# Editing a minibinder against FliT

The target is the flagellar protein FliT from Paenibacillus.

Target sequence: MNRIQAMISERNDDYLDLLNYAIQLDDVQWQEEILESMRKLNASEETKQEWATTEDLWRQFDKINSRLTEIYYSIRASKDDADKQRLLEQMWELKMQRIDVSRQIKSETSNIEC

Starting minibinder sequence: SGEEEKLFDRMLDEGFDYFLELLVKAGKKKPTPEDLAETLEESRKNFPDISEDDFEEFSENLAMFFNFVRNH

Modelled complex:
Amino acid sequence: MNRIQAMISERNDDYLDLLNYAIQLDDVQWQEEILESMRKLNASEETKQEWATTEDLWRQFDKINSRLTEIYYSIRASKDDADKQRLLEQMWELKMQRIDVSRQIKSETSNIEC
Amino acid sequence: SGEEEKLFDRMLDEGFDYFLELLVKAGKKKPTPEDLAETLEESRKNFPDISEDDFEEFSENLAMFFNFVRNH
């Protein structure tokens, strides 16, 4: 009970971070989906159990964000176009992974029967 | 320059996210020059306080990325 409540609180904080990202992209439909997922978080015992199993996905999301921050610093510091190109390639892959991970988090925490 | 570096990093992050979202929402496999131009216009609109030198550097990075994505 207390551990599940702590995980739900962490999920709400994570959804707020995801919402900020969706606002940054001006993706209104995705913003509404995130808000609906937050509402469901507090309503369903089955949803709570599934969110307990998504902990690795949230960890991946945080790891991707940390790596992107490192890449931005490296792009600013780079004076070699070939090095910048490699960094931009890594950034692309991480941004694609972030979208994929965020969609998997939505899928794991939404109503499964959708 | 800490504040200027934060502004540039934010423009880089948000600009490339906008570019990626254009491709993802449209289901495109490769960007077009119009996608690049739209991203540059949006970034200039959203970051009016960025220096011309920093915007030119962003533009060069985005152009390098555009060419990379088109070729792969």

All structures and outcomes here are computed predictions, not laboratory measurements.

1. Each variant is compared with the template, the best design so far, beginning with the starting sequence. F16M changes Phe16 in the binder's first helix, which rests against FliT's Leu88, Met91 and Lys95. Does this variant still hold onto the target as well as before? No, it is predicted to hold on less well. The model cannot place it on FliT with confidence, so there are no new contacts to explain the loss. One possibility is that flexible methionine fills the space less steadily than a rigid ring.

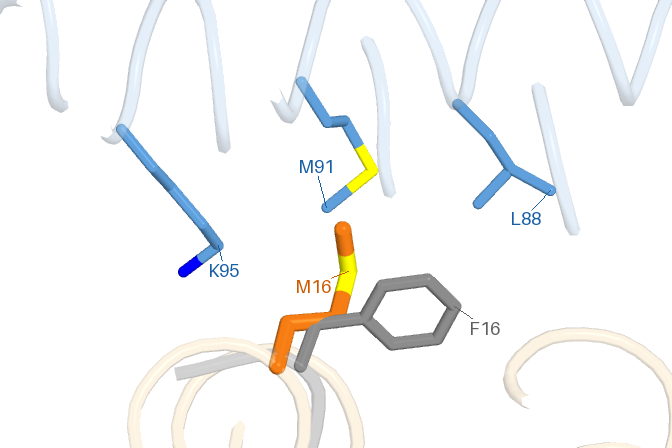
F16M beside FliT's Leu88, Met91 and Lys95, with the old side chain in gray, the new one in orange and target residues in blue. In every panel, a dashed line is a polar contact in that particular model; some don't hold up in repeat predictions, and the text doesn't count them.

2. Asn61, in the binder's third helix, only grazes the target's Ile75, Lys84 and Leu88. Is N61H a gain, a loss or a wash? A predicted loss. No reliable bound arrangement emerges. Histidine's polar ring may be an awkward match for the greasy side chains of Ile75 and Leu88.

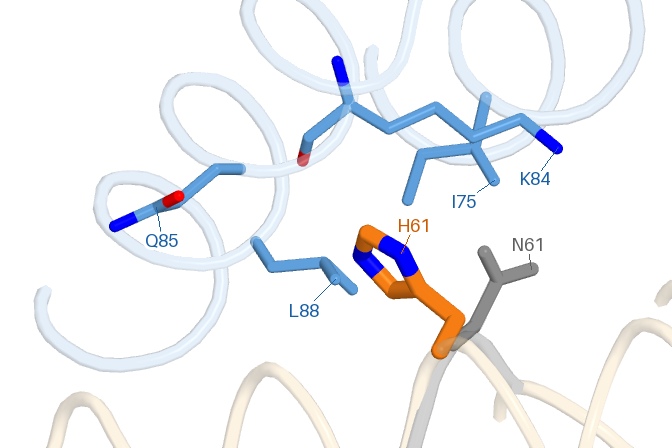
N61H laid onto the earlier design's pose, near FliT's Ile75, Lys84, Gln85 and Leu88.

3. Leu20, in the binder's first helix, nestles against FliT's Trp92, Lys95, Met96 and Ile99. Does L20D help or hurt binding? It hurts, according to the prediction, and the binder's position becomes uncertain. The likely cost is pulling a charged group out of water and pressing it onto a largely hydrophobic patch.

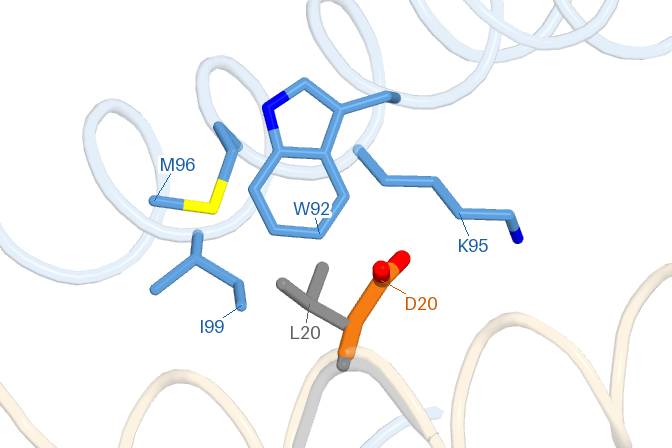
L20D superimposed on the earlier design's pose, with FliT's Trp92, Lys95, Met96 and Ile99.

4. This variant pairs L20D with L12Y, which replaces a first-helix leucine lying against the target's Tyr72 and Ile75. Does it hold on as well as the template? No, its modelled grip is weaker, and it finds no convincing place on FliT. Since L20D is unfavorable alone, this says little about tyrosine at position 12, except that it does not rescue the design.

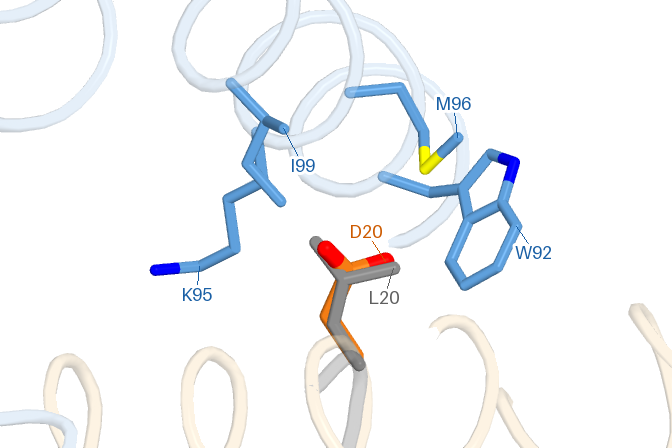
The L20D edit of the pair, laid onto the earlier design's pose beside FliT's Trp92, Lys95, Met96 and Ile99.

5. L20S puts a small, uncharged residue where the binder's Leu20 meets the patch around FliT's Trp92 and Met96. Gain, loss or wash? A computed loss, again without a trustworthy picture of the complex. Serine and aspartate both fall short, which suggests that the trouble goes beyond charge: this position seems to need hydrophobic bulk.

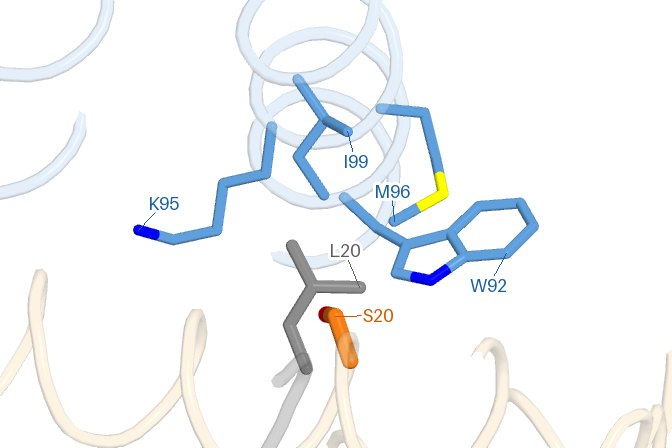
L20S facing the target's Trp92, Lys95, Met96 and Ile99.

6. Met64, in the binder's third helix, lies along FliT's Asp81, Lys84, Gln85 and Leu88. Does M64Y help or hurt? Neither: predicted binding is about the same, and the template keeps methionine. Tyrosine still touches Gln85 and Leu88 and adds a hydrogen bond to the target's Glu89, but gives up Asp81 and Lys84. The new bond may roughly offset the lost packing.

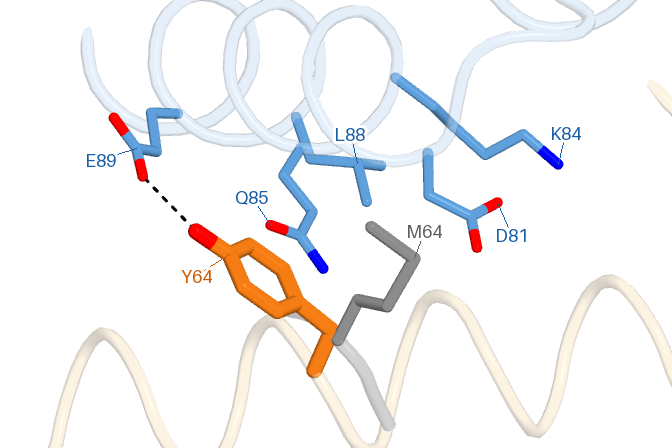
M64Y among FliT's Asp81, Lys84, Gln85, Leu88 and Glu89.

7. D17E lengthens the binder's first-helix Asp17, which touches FliT's Leu25 and forms salt bridges with Lys95 and Arg98. Alongside it, M64V shortens the residue lying by the target's Gln85 and Leu88. Is the hold as good as before? No, it is expected to be weaker, and the model settles on no dependable placement. Glutamate could misalign the salt bridges, or valine could lack the necessary reach, but the two effects cannot be separated.

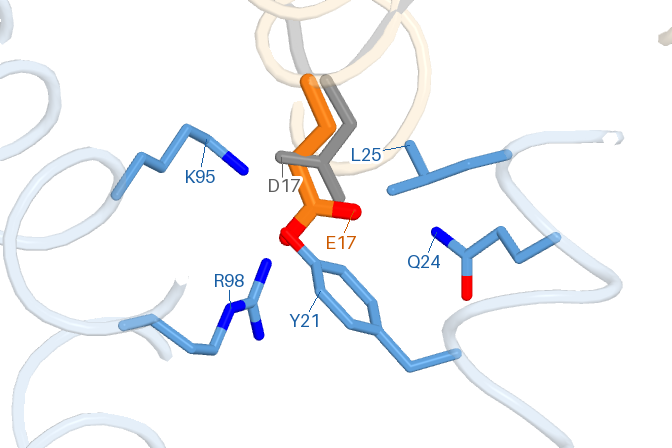
D17E laid onto the earlier design's pose, with FliT's Tyr21, Gln24, Leu25, Lys95 and Arg98.

8. Tyr18, in the binder's first helix, makes no lasting contact with FliT. A quick check on Y18Q: gain, loss or wash? A wash in the prediction, so the template is unchanged. Glutamine makes no consistent contact either, which is probably why the swap matters so little.

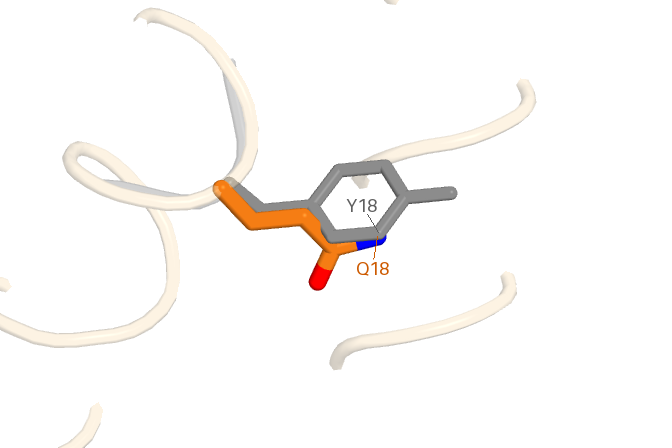
Y18Q, with no target residue near enough to be drawn.

9. N61L replaces the binder's Asn61, which just brushes FliT's Ile75, Lys84 and Leu88. Does it help or hurt? It helps predicted binding, and this variant becomes the template. Leu61 sits snugly against Ile75 and Lys84. Set beside the histidine result, this suggests that the site rewards a nonpolar side chain of the right shape more than added size.

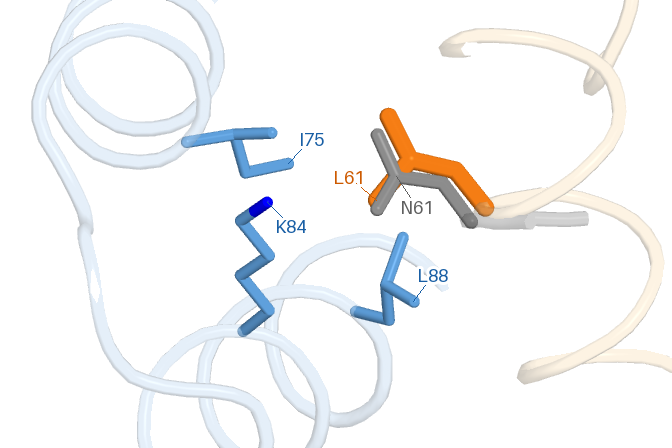
N61L next to the target's Ile75, Lys84 and Leu88.

10. The binder's Asp9, in the first helix, leans on FliT's Tyr72 and forms a salt bridge with Arg76. Does the D9I variant still hold on as well? Yes, and the model has it holding even better, so D9I joins N61L in the template. Ile9 lies against the target's Tyr72 and Tyr73, while Arg76 finds new partners in the binder's Asp54 and Glu57. The binder's Glu5 shifts its packing from Arg76 to Tyr73, and its Leu23 loses touch with FliT's Trp92. The benefit plausibly comes from covering aromatic surface while the arginine stays paired.

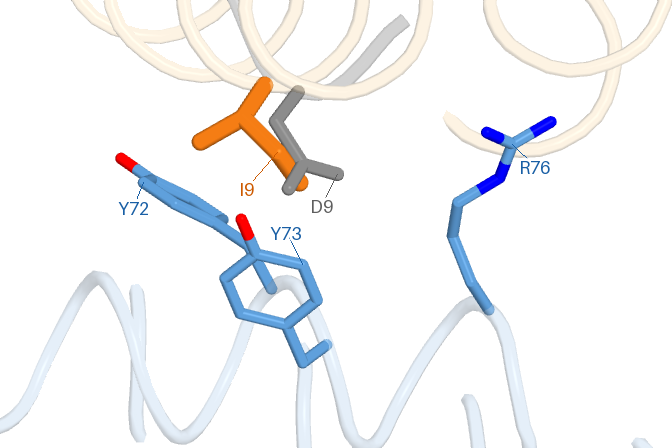
D9I with FliT's Tyr72, Tyr73 and Arg76.

11. D13H and F16L arrive together in the binder's first helix. Asp13 hydrogen-bonds to FliT's Tyr72 and forms salt bridges with Lys95 and Arg98, while Phe16 covers Leu88, Met91 and Lys95. Gain, loss or wash? A large predicted loss. His13 makes hydrogen bonds to Tyr72 and Lys95, but the salt bridges are gone, and Leu16 does not reach Leu88. Losing the negative charge is a plausible cause, although neither edit is tested alone.

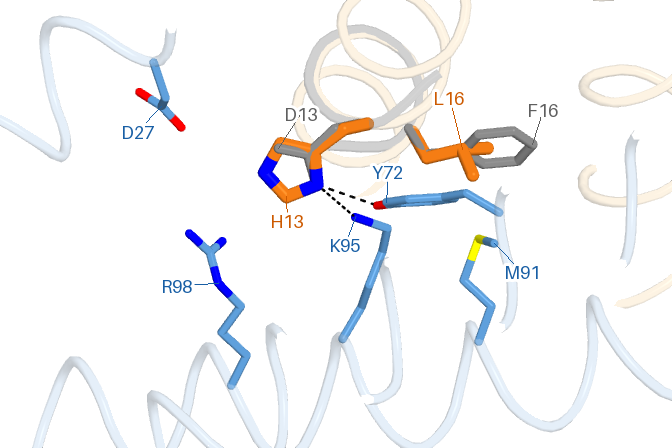
D13H and F16L, with the old binder laid onto the new pose, near FliT's Asp27, Tyr72, Met91, Lys95 and Arg98.

12. In the current template, third-helix Phe68 touches FliT's Gln85, Glu89 and Trp92. Does F68I help or hurt? It helps in the computed complex, and the edit is carried forward. Ile68 keeps those neighbors and adds the target's Leu88, while the binder's Val69 and His72 come to rest on Trp92. The smaller, branched side chain may let the end of this helix sit closer to FliT.

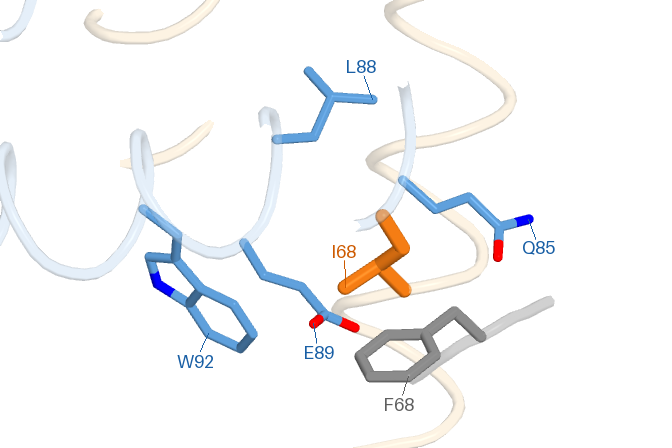
F68I against the target's Gln85, Leu88, Glu89 and Trp92.

13. D54P replaces the binder's third-helix Asp54, a salt-bridge partner of FliT's Arg76. With it, I68F undoes the last edit, at the residue touching Gln85, Leu88, Glu89 and Trp92. Does the variant keep its hold? No, it is predicted to hold on less well. Pro54 hardly reaches Arg76, Phe68 meets only Gln85 and Glu89, and the binder's His72 leaves Trp92. The reversal probably costs something, given the previous variant, and the missing salt bridge may add to that.

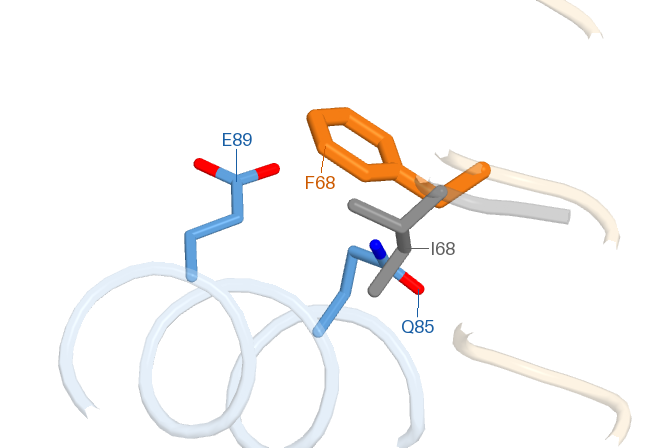
I68F beside FliT's Gln85 and Glu89, with the old binder laid onto the new pose.

14. D13Y changes the binder aspartate that engages FliT's Tyr72, Lys95 and Arg98, and V69W enlarges a third-helix valine resting on Trp92. Is the pair a gain, a loss or a wash? A modelled loss. Tyr13 stays against Tyr72 and hydrogen-bonds to the target's Asn65, but forms no salt bridges. Trp69 touches both Trp92 and Met96. Other binder contacts shift too: Leu20 trades Trp92 for Ile99, Phe16 loses Lys95, and Met64 loses Asp81. Both variants lacking Asp13 fare worse, which hints that its charge matters, though each carries a second edit.

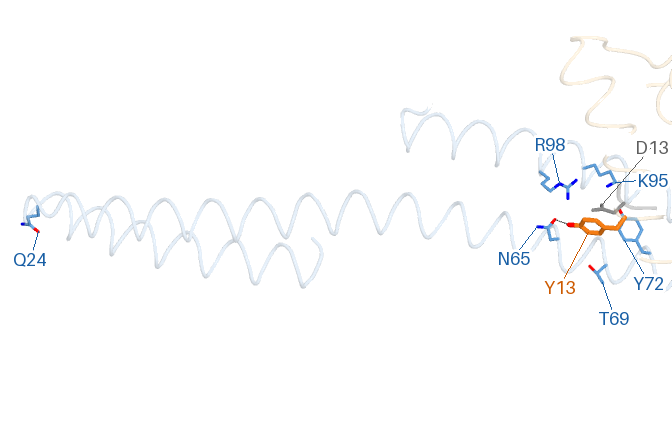
D13Y with FliT's Gln24, Asn65, Thr69, Tyr72, Lys95 and Arg98.

15. F8W and L20W place tryptophans in the binder's first helix, where Phe8 lies on FliT's Arg76 and Leu20 now meets Trp92 and Lys95. Do they help or hurt? Neither, by the prediction, and the template stays as it is. Trp8 keeps the Arg76 contact, and Trp20 touches Trp92 and Met96. At least in this pairing, position 20 appears to accept a larger hydrophobic residue.

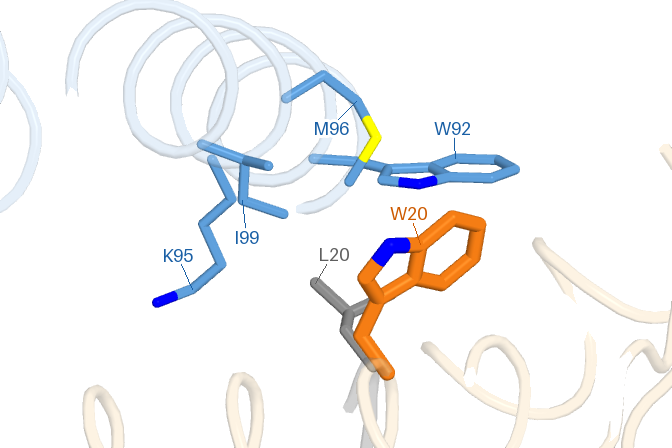
L20W near the target's Trp92, Lys95, Met96 and Ile99.

16. F16P replaces the binder ring that covers FliT's Leu88, Met91 and Lys95, and V24L extends a first-helix valine with no regular target contact. Does this variant hold on as well as before? Yes, it is predicted to hold even better, and both edits are kept. Pro16 retains Met91 and Lys95, and Leu24 reaches the target's Ile99. The binder's Leu12 also picks up Ile75, while its Met64 lets go of Asp81. Proline usually strains a helix, so the contacts do not fully explain this result. The new packing may outweigh that cost, but neither edit can be credited alone.

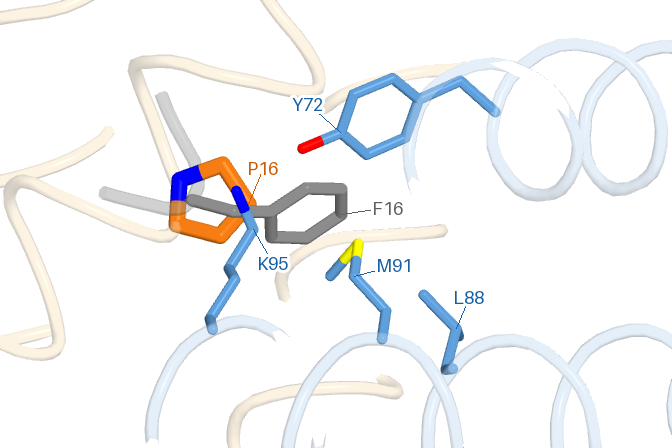
F16P beside FliT's Tyr72, Leu88, Met91 and Lys95.

The best design overall carries D9I, F16P, V24L, N61L and F68I. Its predicted binding is far better than that of the starting design, and its interface is modelled with confidence.

Final sequence: SGEEEKLFIRMLDEGPDYFLELLLKAGKKKPTPEDLAETLEESRKNFPDISEDDFEEFSELLAMFFNIVRNH

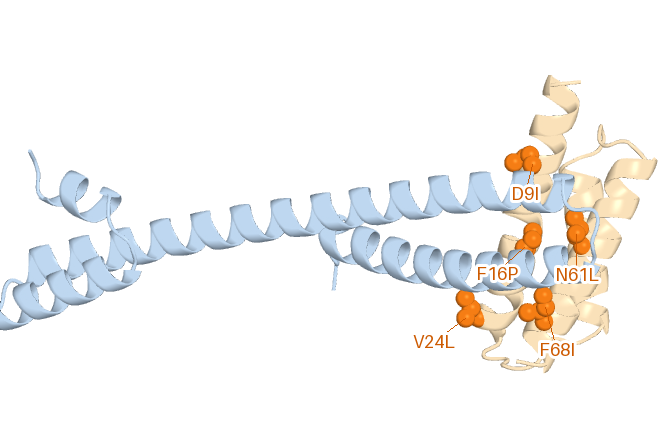
The whole final complex, with FliT in pale blue, the binder in pale orange and the side chains that differ from the start as orange spheres.

So what does FliT want from a binder? The predictions favor two helices that lay nonpolar side chains along its helical surface. On the binder's first helix, Ile9 and Leu12 cover the target's Tyr72, Tyr73 and Ile75, while Leu20 and Leu24 cover Trp92, Met96 and Ile99. On the third, Leu61 meets Ile75, and Met64, Phe65, Ile68 and Val69 line the stretch from Lys84 to Trp92. The clearest support is for medium-sized aliphatic residues at binder positions 9, 61 and 68, each favored as a single edit.

The favored designs also pair FliT's positive charges with acids: the binder's Asp13 and Asp17 with Lys95 and Arg98, and its Asp54 and Glu57 with Arg76. The evidence for keeping these is less direct, since none is changed alone.

The predictions argue against small polar or acidic residues at binder position 20, histidine at 61 and methionine at 16, and they support proline at 16 only in company with Leu24. Bigger aromatic residues at 8, 20 and 64 bring no clear computed gain, so a close hydrophobic fit looks more useful here than extra bulk.